Target: Rrf2 family transcriptional regulator, from bacteria.

Target sequence: MKKSYIWPKLTRETAKMLSQTAMYAIKAMGFIANYGDGKPVLSRTISAEMNIPQNFLSKIMNRLVQAGYLKSIRGTNGGFMLEHDPNQVSMREIAGLFMNLDELKRCFLGLTRCDGSCSLHKEWAPIMERFEKLLENTSIKKVKINRSTSVKNLEV

Starting binder, a nanobody numbered straight through from its first residue: QVQLVESGGGSAQPGGSLRLSCAVSGSISRLFFMGWFRQAPGKQRELVARIYSSSGSTNYADSVKGRFTISRDNGWNTVYLQSNSLKPEDSAVYYCNVLAQASDEPFMRLYWGQGTQVTVSS

Backbone model:
Amino acid sequence: MKKSYIWPKLTRETAKMLSQTAMYAIKAMGFIANYGDGKPVLSRTISAEMNIPQNFLSKIMNRLVQAGYLKSIRGTNGGFMLEHDPNQVSMREIAGLFMNLDELKRCFLGLTRCDGSCSLHKEWAPIMERFEKLLENTSIKKVKINRSTSVKNLEV
Amino acid sequence: QVQLVESGGGSAQPGGSLRLSCAVSGSISRLFFMGWFRQAPGKQRELVARIYSSSGSTNYADSVKGRFTISRDNGWNTVYLQSNSLKPEDSAVYYCNVLAQASDEPFMRLYWGQGTQVTVSS
């Protein structure tokens, strides 16, 4: 029995439109785009600043390199760099590496035989279309999330 | 083993048109998008147009909106770029790309063609 199938409980409880892996990938790409200053960024820095577990992040970073969105720089002062202009990399293409975005258009109630004719589907489909357009129209450059060190300094 | 081959490049005069084609071969189990990038000498490669498999929705660079149209055949074996009202600044090597999962691979990967030259004379 593979332990990867135990995680459905967490996914179901969060009811998120994006998978956890896709969210972490977008956070990592956004960090490099906004805080890397065109220089290699260490994965452990991303892990610490974006609160992403290191072993999980390592797999995400390798997948982004394999897919052609990052390059790995070896040696002292090495790390990960963007392969493309971050203004030309959308949240949609990054999310699509780690989840099936076509599943966002499935029946809201999870019916496997939904043909899209029910009244609930007619309301759900336009919402999902607008969500996908948001992902497409938002580059990873615009994903500027407060770093963990900054959040700690803003305690109330 | 997914291969992309561009064709249809060449020379054009300002205001002219070219139709680029990209033939996609190999076994694909899942397709996310097809698209076109271009790279002029001394510049970074930039997105020109993209079409998503699920919705057919498109995205265009601002520099080509209203002039270029991305399309594909019904089987998603070929993606096209109809390039109208060409300008000298459109001169570049044009690359097609595909984000897809090959049937023998466990992950989606970005595949690139070798490129086709478009030259718009001044």

Every structure and every outcome described here is a computed estimate that only experiment could confirm.

## Trial 1: position 54

The parent is the starting design. Its Ser54 sits in the second CDR loop and hydrogen-bonds to the target's Asp102. The edit is serine 54 to aspartate, which puts a negative charge on a small polar position. The target's Arg92 is nearby, but so is Asp102. Does the charge help or hurt?

Prediction: the edited design ranks better than the parent, so Asp54 is carried forward. The new side chain forms a salt bridge with the target's Arg92, although it also lies close to the like-charged Asp102. The likely reason is that the attraction to arginine outweighs the repulsion from aspartate.

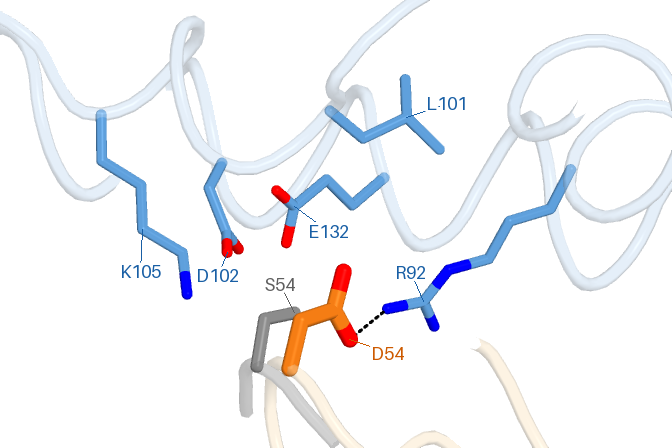
Serine 54 to aspartate, with the old side chain in gray, the new one in orange and target residues Arg92, Leu101, Asp102, Lys105 and Glu132 in blue. Here and below, any dashes link polar atoms that lie close in one sampled model; the text counts only contacts that most of the models share.

## Trial 2: position 109

Arg109 is in the third CDR loop, where its side chain lies against the target's Ala67, a small residue on a helix. The edit is arginine 109 to phenylalanine, which swaps a long, flexible, charged chain for a flat aromatic ring. Ala67 is itself nonpolar. Would a greasy ring suit it better?

Prediction: binding is expected to be far weaker, and the parent keeps Arg109. The model does not settle on a trustworthy placement for this variant, so there are no new contacts to interpret. One possible reason is that a bulky, rigid ring cannot be accommodated where the flexible arginine fits.

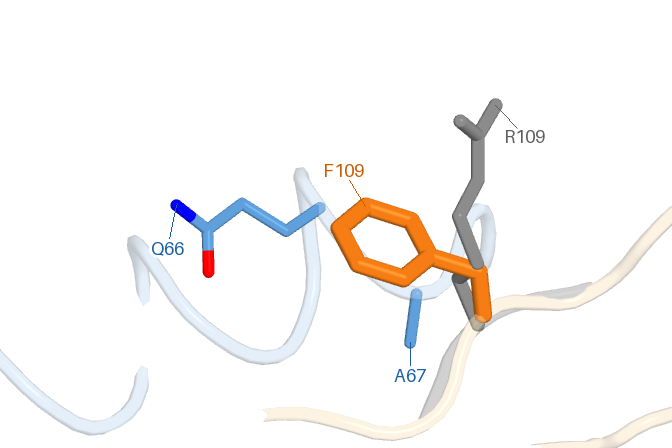
Arginine 109 to phenylalanine, with the variant laid onto the earlier design's pose, near target residues Gln66 and Ala67.

## Trial 3: position 32

Phe32 belongs to the first CDR loop. Its ring rests on the target's Glu93 and Gly96, which share a helix with Arg92. The edit is phenylalanine 32 to asparagine, giving up a large hydrophobic surface for a smaller, uncharged polar group. Is that a good exchange here?

Prediction: the variant comes out far ahead of the parent, and Asn32 is carried forward. Its side chain hydrogen-bonds to Arg92 twice over, to the backbone and to the side chain. Other contacts shift too. Arg50 now bonds to the backbone of the target's Gln88, and Tyr52 bonds to Ser90. Ser55 trades Arg92 for Glu136, Ser57 lets go of Arg92, and Asn59 loses its contact with Glu136. A polar side chain probably suits this charged, polar patch better than an aromatic one.

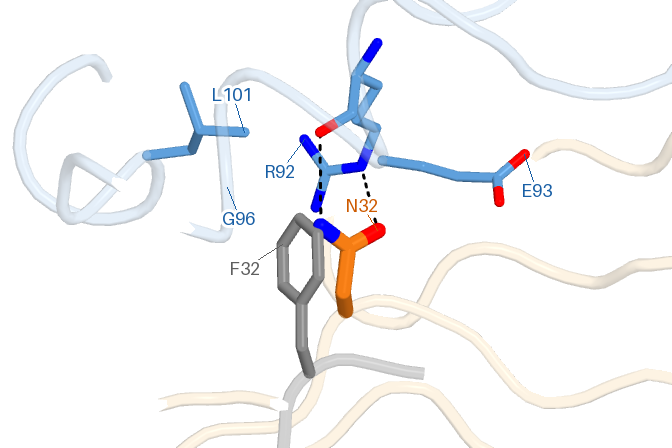
Phenylalanine 32 to asparagine, with target residues Arg92, Glu93, Gly96 and Leu101.

## Trial 4: position 108

Met108, in the third CDR loop, lays its side chain on the target's Leu97, a hydrophobic residue on the same helix as Arg92. The edit is methionine 108 to alanine, which stays nonpolar but removes most of the side chain. How much does that length matter?

Prediction: the edited design ranks worse, so Met108 stays. Ala108 makes only slight contact with Ala67 and Leu97. The binder's Leu99 moves onto Leu97, while Asn32 loses its hydrogen bond to the backbone of Arg92. The shorter side chain probably leaves too little hydrophobic contact with Leu97.

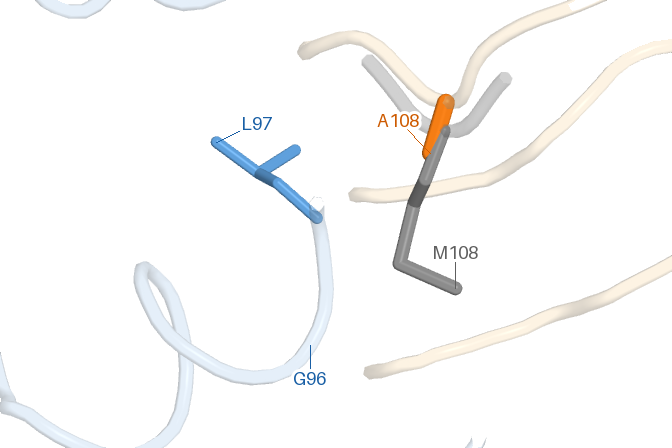
Methionine 108 to alanine, with target residues Gly96 and Leu97.

## Trial 5: position 54 again

In the current parent, Asp54 still holds its salt bridge with the target's Arg92. It also lies near three acidic target residues, Asp102, Glu132 and Glu136. The edit is aspartate 54 to glycine, which removes the side chain altogether, salt bridge included. What is the net effect?

Prediction: glycine is expected to make the stronger binder, and Gly54 is carried forward. The new residue has only a faint contact with Arg92, so the gain does not come from a new bond at this position. Relief from the crowd of like charges is a plausible reason, particularly as Asn32 now engages Arg92.

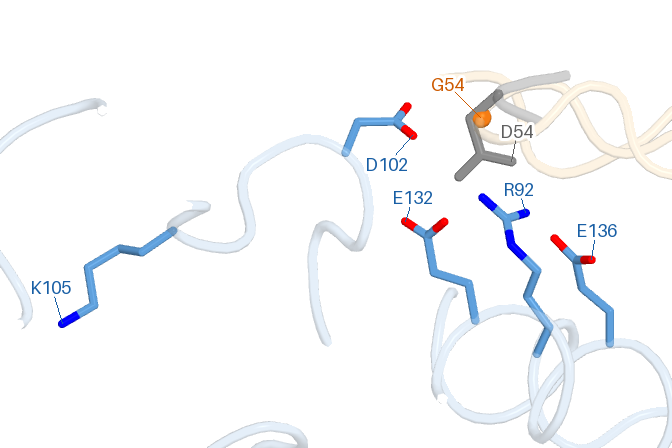
Aspartate 54 to glycine, with target residues Arg92, Asp102, Lys105, Glu132 and Glu136.

## Trial 6: position 99

Leu99 sits in the third CDR loop, against the target's Tyr69 and Glu93. The edit is leucine 99 to glutamine, similar in length but polar. Tyr69 and Glu93 can both form hydrogen bonds. Does glutamine make use of them?

Prediction: it does, yet predicted binding is weaker, and the parent keeps Leu99. Gln99 hydrogen-bonds to Tyr69 and to the backbone of Glu93, and it also touches Leu97. Elsewhere, Arg50 gains a packing contact with Glu93, and the backbone of Gly54 bonds to Lys105. The contact list alone would not foretell this result. Perhaps the polar group pays more to leave water than its new bonds return.

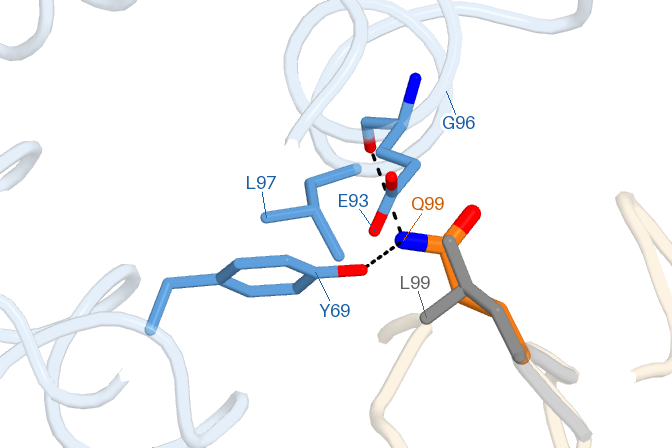
Leucine 99 to glutamine, with target residues Tyr69, Glu93, Gly96 and Leu97.

## Trial 7: position 50

Arg50, in the second CDR loop, does two jobs. It forms a salt bridge with the target's Glu93, and its side chain hydrogen-bonds to the backbone of Gln88. The edit is arginine 50 to glutamine, which keeps a polar side chain but shortens it and removes the charge. Can an uncharged group cover both jobs?

Prediction: the variant falls behind the parent, which keeps Arg50. Gln50 has only a marginal contact with Glu93, and both of arginine's interactions are gone. The loss of positive charge opposite an acidic residue is the likeliest reason.

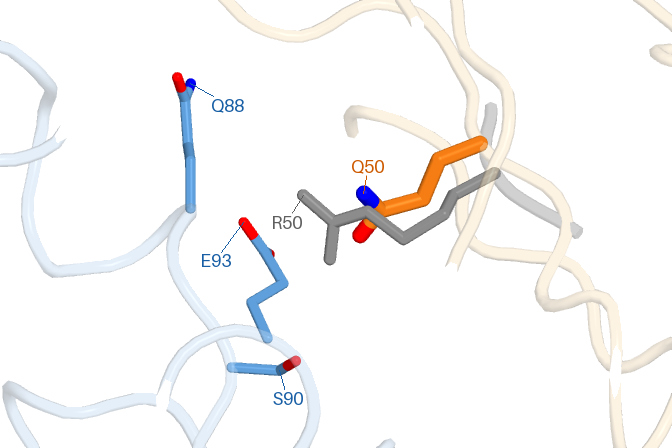
Arginine 50 to glutamine, with target residues Gln88, Ser90 and Glu93.

## Trial 8: position 57

Ser57 is a small residue in the second CDR loop, hydrogen-bonded to the target's Lys133 and Glu136. The edit is serine 57 to arginine, far larger and positively charged. With acidic residues within reach, does the extra charge pay?

Prediction: this edit ranks far worse, and Ser57 is retained. Arg57 does find a salt bridge, with Glu93, but the surroundings suffer. Asn32 loses its bond to the backbone of Arg92, and Leu47 loses both its backbone hydrogen bond to Gln88 and its packing against that residue. The likely reason is size, since a long side chain in a serine's place can push neighboring contacts out of position.

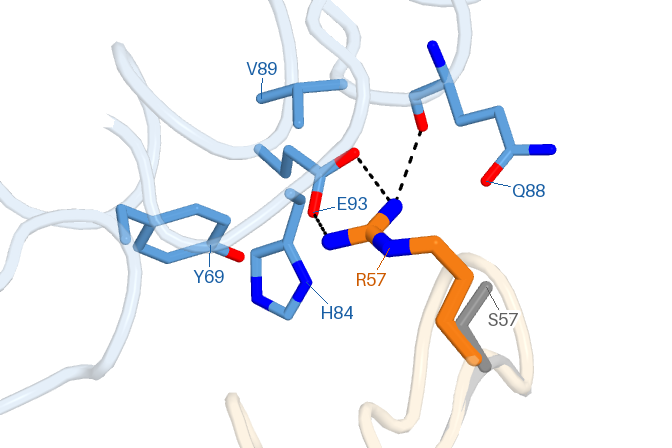
Serine 57 to arginine, with the old binder laid onto the new pose, near target residues Tyr69, His84, Gln88, Val89 and Glu93.

## Trial 9: position 108 again

The edit from trial 4, methionine 108 to alanine, returns on a parent that now carries Gly54 instead of Asp54. Met108 still covers the target's Leu97. Does the changed background alter the verdict?

Prediction: alanine is again expected to give a weaker binder, and Met108 stays. This time the backbone of Ala108 hydrogen-bonds to the target's Arg63, but the side chain's contact with Leu97 is gone. Asn32 once more loses its bond to the backbone of Arg92. The shared feature of both trials is the missing hydrophobic bulk, which remains the simplest explanation.

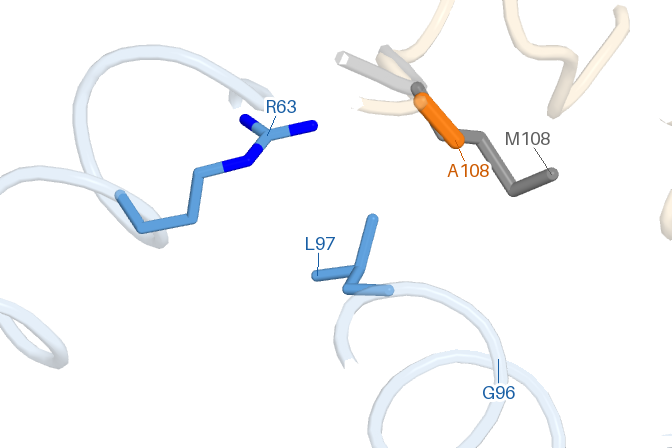
Methionine 108 to alanine in the later parent, with target residues Arg63, Gly96 and Leu97.

## Trial 10: position 50, an aromatic

Arg50 still pairs with the target's Glu93 and bonds to the backbone of Gln88. The edit is arginine 50 to tyrosine, a large side chain with a hydroxyl group but no positive charge. Could size and a polar tip stand in for arginine?

Prediction: the tyrosine variant comes out far behind, so the parent is unchanged. The modelled placement is too uncertain for new contacts to be read from it. An uncharged ring cannot form arginine's salt bridge with Glu93, which probably contributes to the loss.

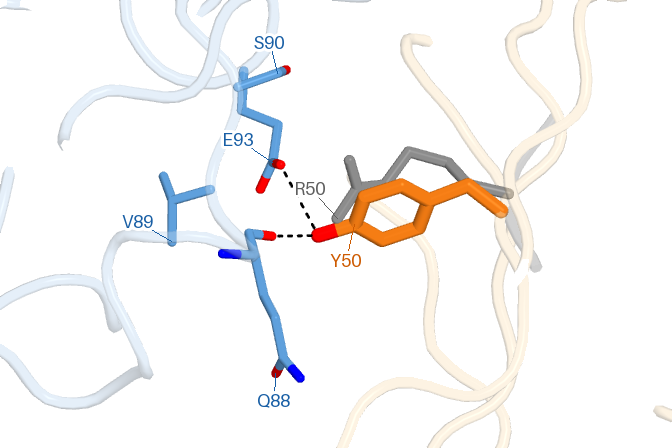
Arginine 50 to tyrosine, with target residues Gln88, Val89, Ser90 and Glu93.

## Trial 11: position 50, no side chain

The edit is arginine 50 to glycine, made at the same salt bridge with Glu93 and the same hydrogen bond to the backbone of Gln88. Glycine cannot clash, but it has no side chain with which to hold either partner. Is empty space tolerated?

Prediction: predicted binding is far weaker, and Arg50 remains. As with tyrosine, the model gives no dependable pose. Since glycine brings no bulk, crowding is an unlikely culprit, and the missing charged side chain is the better guess.

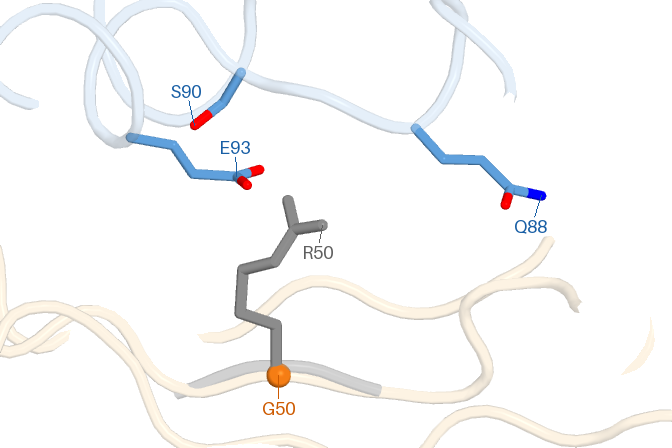
Arginine 50 to glycine, with the variant laid onto the earlier design's pose, near target residues Gln88, Ser90 and Glu93.

## Trial 12: position 109, no side chain

Arg109 continues to lie against the target's Ala67. The edit is arginine 109 to glycine, which strips the side chain away. If that contact is only incidental, little should change. Is it incidental?

Prediction: the design ranks worse than the parent, though not by the wide margin seen with phenylalanine here. Arg109 stays. Gly109 just grazes Ala67, Ser57 loses its hydrogen bond to Lys133, and Asn32 adds a packing contact with Arg92. Losing arginine's long side chain, and with it the cover over Ala67, is a reasonable explanation.

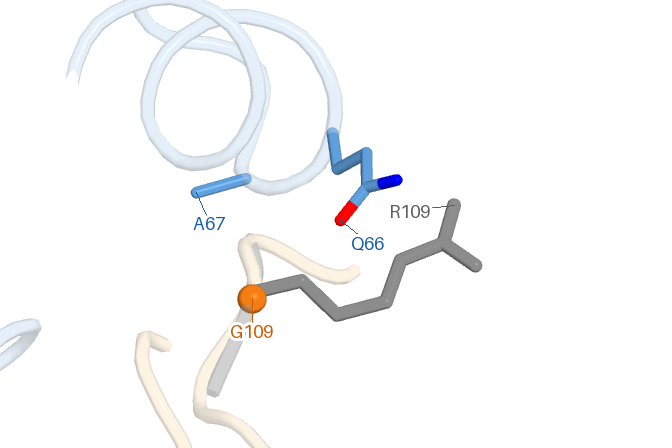
Arginine 109 to glycine, with target residues Gln66 and Ala67.

## Trial 13: position 32, a charge

Asn32 makes its two hydrogen bonds to the target's Arg92, one to the backbone and one to the side chain. The edit is asparagine 32 to aspartate, nearly identical in shape but negatively charged. Facing an arginine, is the charge an improvement?

Prediction: aspartate is expected to be the weaker binder, and Asn32 holds its place. Asp32 forms a salt bridge with Arg92, and the binder's Arg30 gains contact with Asn100, but the bond to Arg92's backbone is no longer seen. The salt bridge probably does not repay the loss of asparagine's paired bonds.

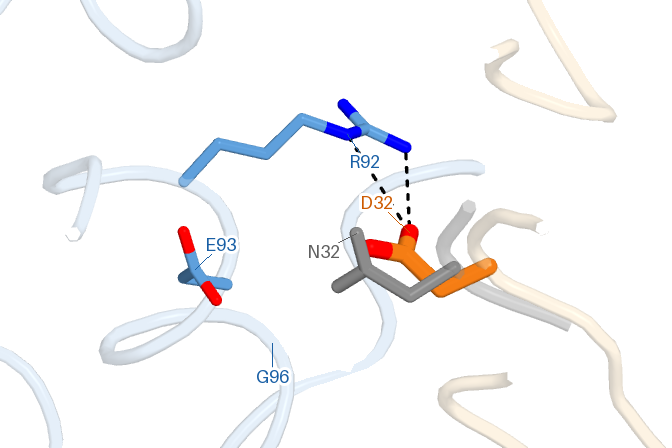
Asparagine 32 to aspartate, with target residues Arg92, Glu93 and Gly96.

## Trial 14: position 55

Ser55, in the second CDR loop, hydrogen-bonds to the target's Glu136. The edit is serine 55 to aspartate. On the target's side, Lys133 might welcome a negative charge, while Glu132 and Glu136 might not. Which influence prevails?

Prediction: neither, as the variant ranks about level with the parent, and Ser55 is kept. Asp55 forms a salt bridge with Lys133 but sits close to both glutamates, while the backbone of Gly54 picks up a hydrogen bond to Lys105. Attraction and repulsion may roughly cancel.

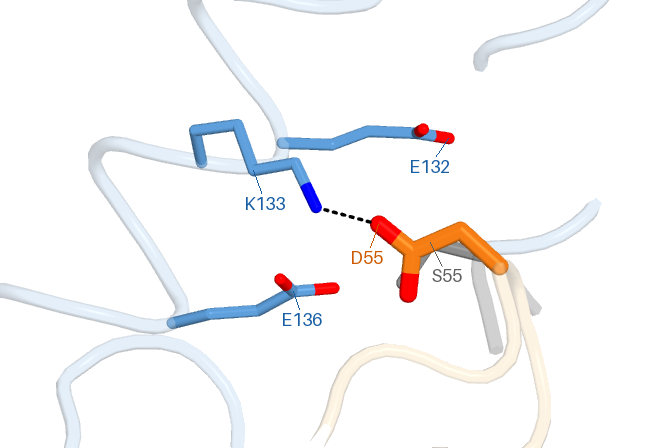
Serine 55 to aspartate, with target residues Glu132, Lys133 and Glu136.

## Trial 15: position 32, a polar ring

The edit is asparagine 32 to tyrosine, at the residue that bonds to both the backbone and the side chain of the target's Arg92. Tyrosine combines an aromatic ring with a hydroxyl group. Can it offer the best of both?

Prediction: it ranks far worse, and Asn32 stays. Tyr32 keeps a hydrogen bond to the backbone of Arg92 and rests on Glu93 and Gly96, but the bond to Arg92's side chain disappears. Nearby, Leu99 leaves Tyr69 and Glu93 for Leu97, and Leu110 loses His84. The ring's bulk probably disturbs the surrounding fit.

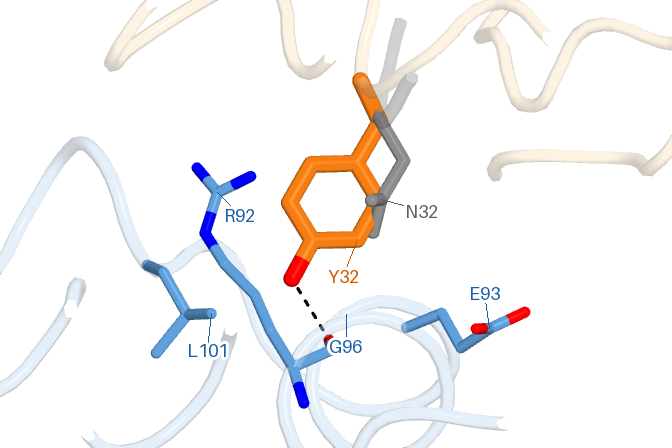
Asparagine 32 to tyrosine, with target residues Arg92, Glu93, Gly96 and Leu101.

## Trial 16: position 109, a reversed charge

The edit is arginine 109 to glutamate, which keeps a fairly long side chain but flips its charge. Arg109's recorded partner is the target's uncharged Ala67. Does the sign of the charge matter?

Prediction: the glutamate variant comes out behind, so Arg109 is retained. Glu109 has little contact with Ala67. Ser55 gains packing on Lys133 and a backbone hydrogen bond to Glu136, while Ser57 loses Lys133 and Leu110 loses His84. Poorer cover over Ala67 may explain the drop, as with glycine, but the contacts do not show whether charge plays a part.

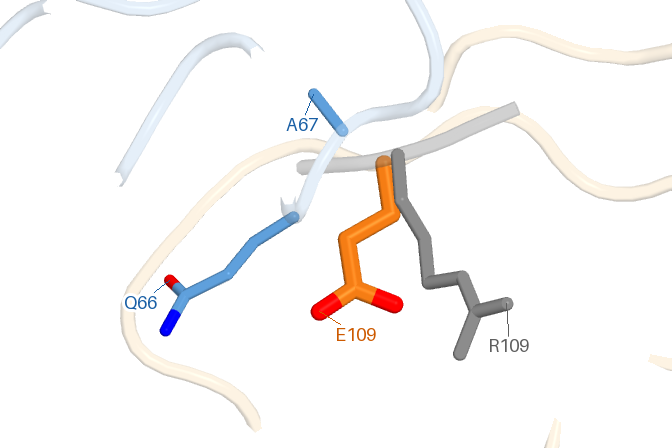
Arginine 109 to glutamate, with target residues Gln66 and Ala67.

## Trial 17: position 108, a charge

Met108 rests on the target's Leu97, with Arg92 on the same helix. The edit is methionine 108 to aspartate, which gives up hydrophobic contact for a chance at a charged partner. Is that trade worthwhile?

Prediction: binding is expected to be far weaker, and the parent keeps Met108. Asp108 gains a good deal on paper: a salt bridge with Arg92, a backbone-to-backbone hydrogen bond with Gly96, and packing on that glycine. However, Asn32 loses both its bonds to Arg92, and Leu99 loses Tyr69. A charged group is probably a poor substitute for methionine beside hydrophobic Leu97.

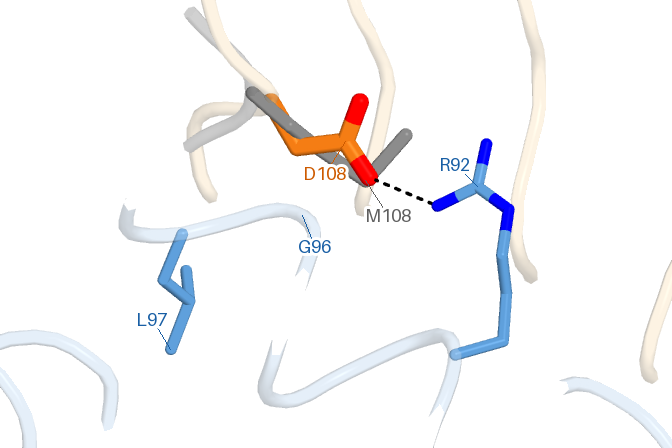
Methionine 108 to aspartate, with the old binder laid onto the new pose, near target residues Arg92, Gly96 and Leu97.

## Trial 18: position 32, the original residue

The edit is asparagine 32 to phenylalanine, restoring the starting design's residue in a parent that now has Gly54. It removes both hydrogen bonds to the target's Arg92. Does the new background make the aromatic ring acceptable?

Prediction: no, the variant ranks far worse than the parent, and Asn32 stays. The model finds no reliable placement, so the new contacts cannot be described. The result agrees with trial 3, and the likely reason is again that a nonpolar ring cannot replace asparagine's polar contacts.

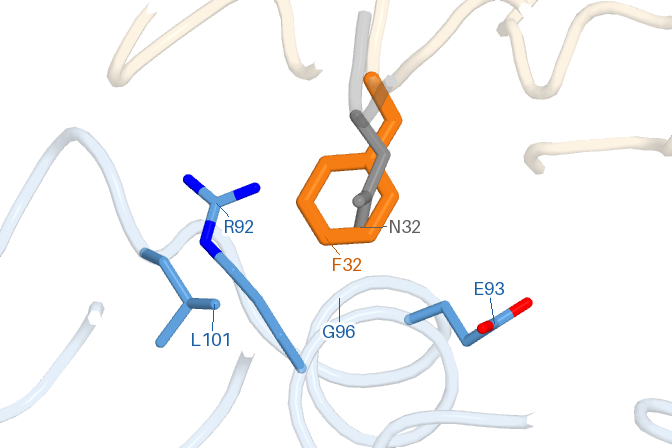
Asparagine 32 to phenylalanine, with target residues Arg92, Glu93, Gly96 and Leu101.

## The best design and what the target favors

The overall best is the design from trial 5. It differs from the start by asparagine at position 32 and glycine at position 54, and it ranks far better in the prediction.

Final binder sequence: QVQLVESGGGSAQPGGSLRLSCAVSGSISRLNFMGWFRQAPGKQRELVARIYSGSGSTNYADSVKGRFTISRDNGWNTVYLQSNSLKPEDSAVYYCNVLAQASDEPFMRLYWGQGTQVTVSS

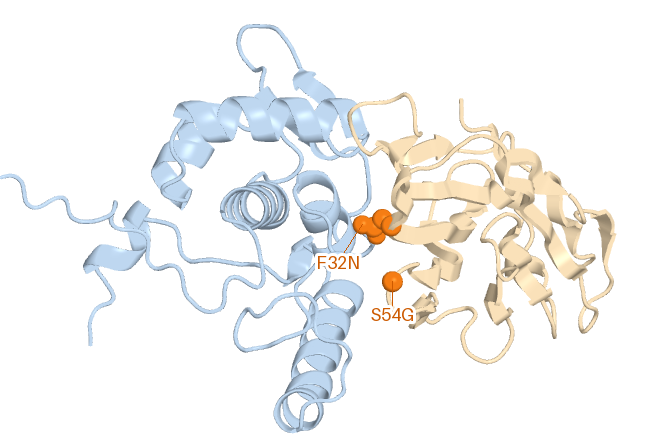
The whole final complex, with the target in pale blue, the binder in pale orange and the side chains that differ from the start as orange spheres.

The predictions favor a binder that meets the target's Arg92 with a small, neutral, polar side chain at position 32. Asparagine is preferred there, aspartate is worse, and phenylalanine and tyrosine are far worse. Position 50 calls for arginine, facing Glu93 and the backbone of Gln88. Glutamine weakens the prediction, and tyrosine or glycine weakens it far more.

Along the third CDR loop, hydrophobic side chains do best near Leu97 and Tyr69. Methionine 108 outranks alanine in two backgrounds and aspartate by a wide margin. Leucine 99 outranks glutamine, the only alternative tried. Arginine is the best residue tested at 109, where phenylalanine fares worst, though the contacts only partly explain why.

The second CDR loop favors small residues near the acidic Glu132 and Glu136. Glycine is the latest improvement at 54, but it was compared only with aspartate, never directly with serine. Serine and aspartate are about equal at 55. Serine is far better than arginine at 57, again the only alternative tried. Tyr52, Phe107, Leu110 and Trp112 also touch the target, but no trial tests them.

The main thing to avoid is judging an edit by one attractive new contact. Aspartate at 32, arginine at 57 and aspartate at 108 each gain a salt bridge and still fall behind, and each loses at least one existing hydrogen bond to the target. The predictions favor adding charge only where it leaves the neighboring contacts intact.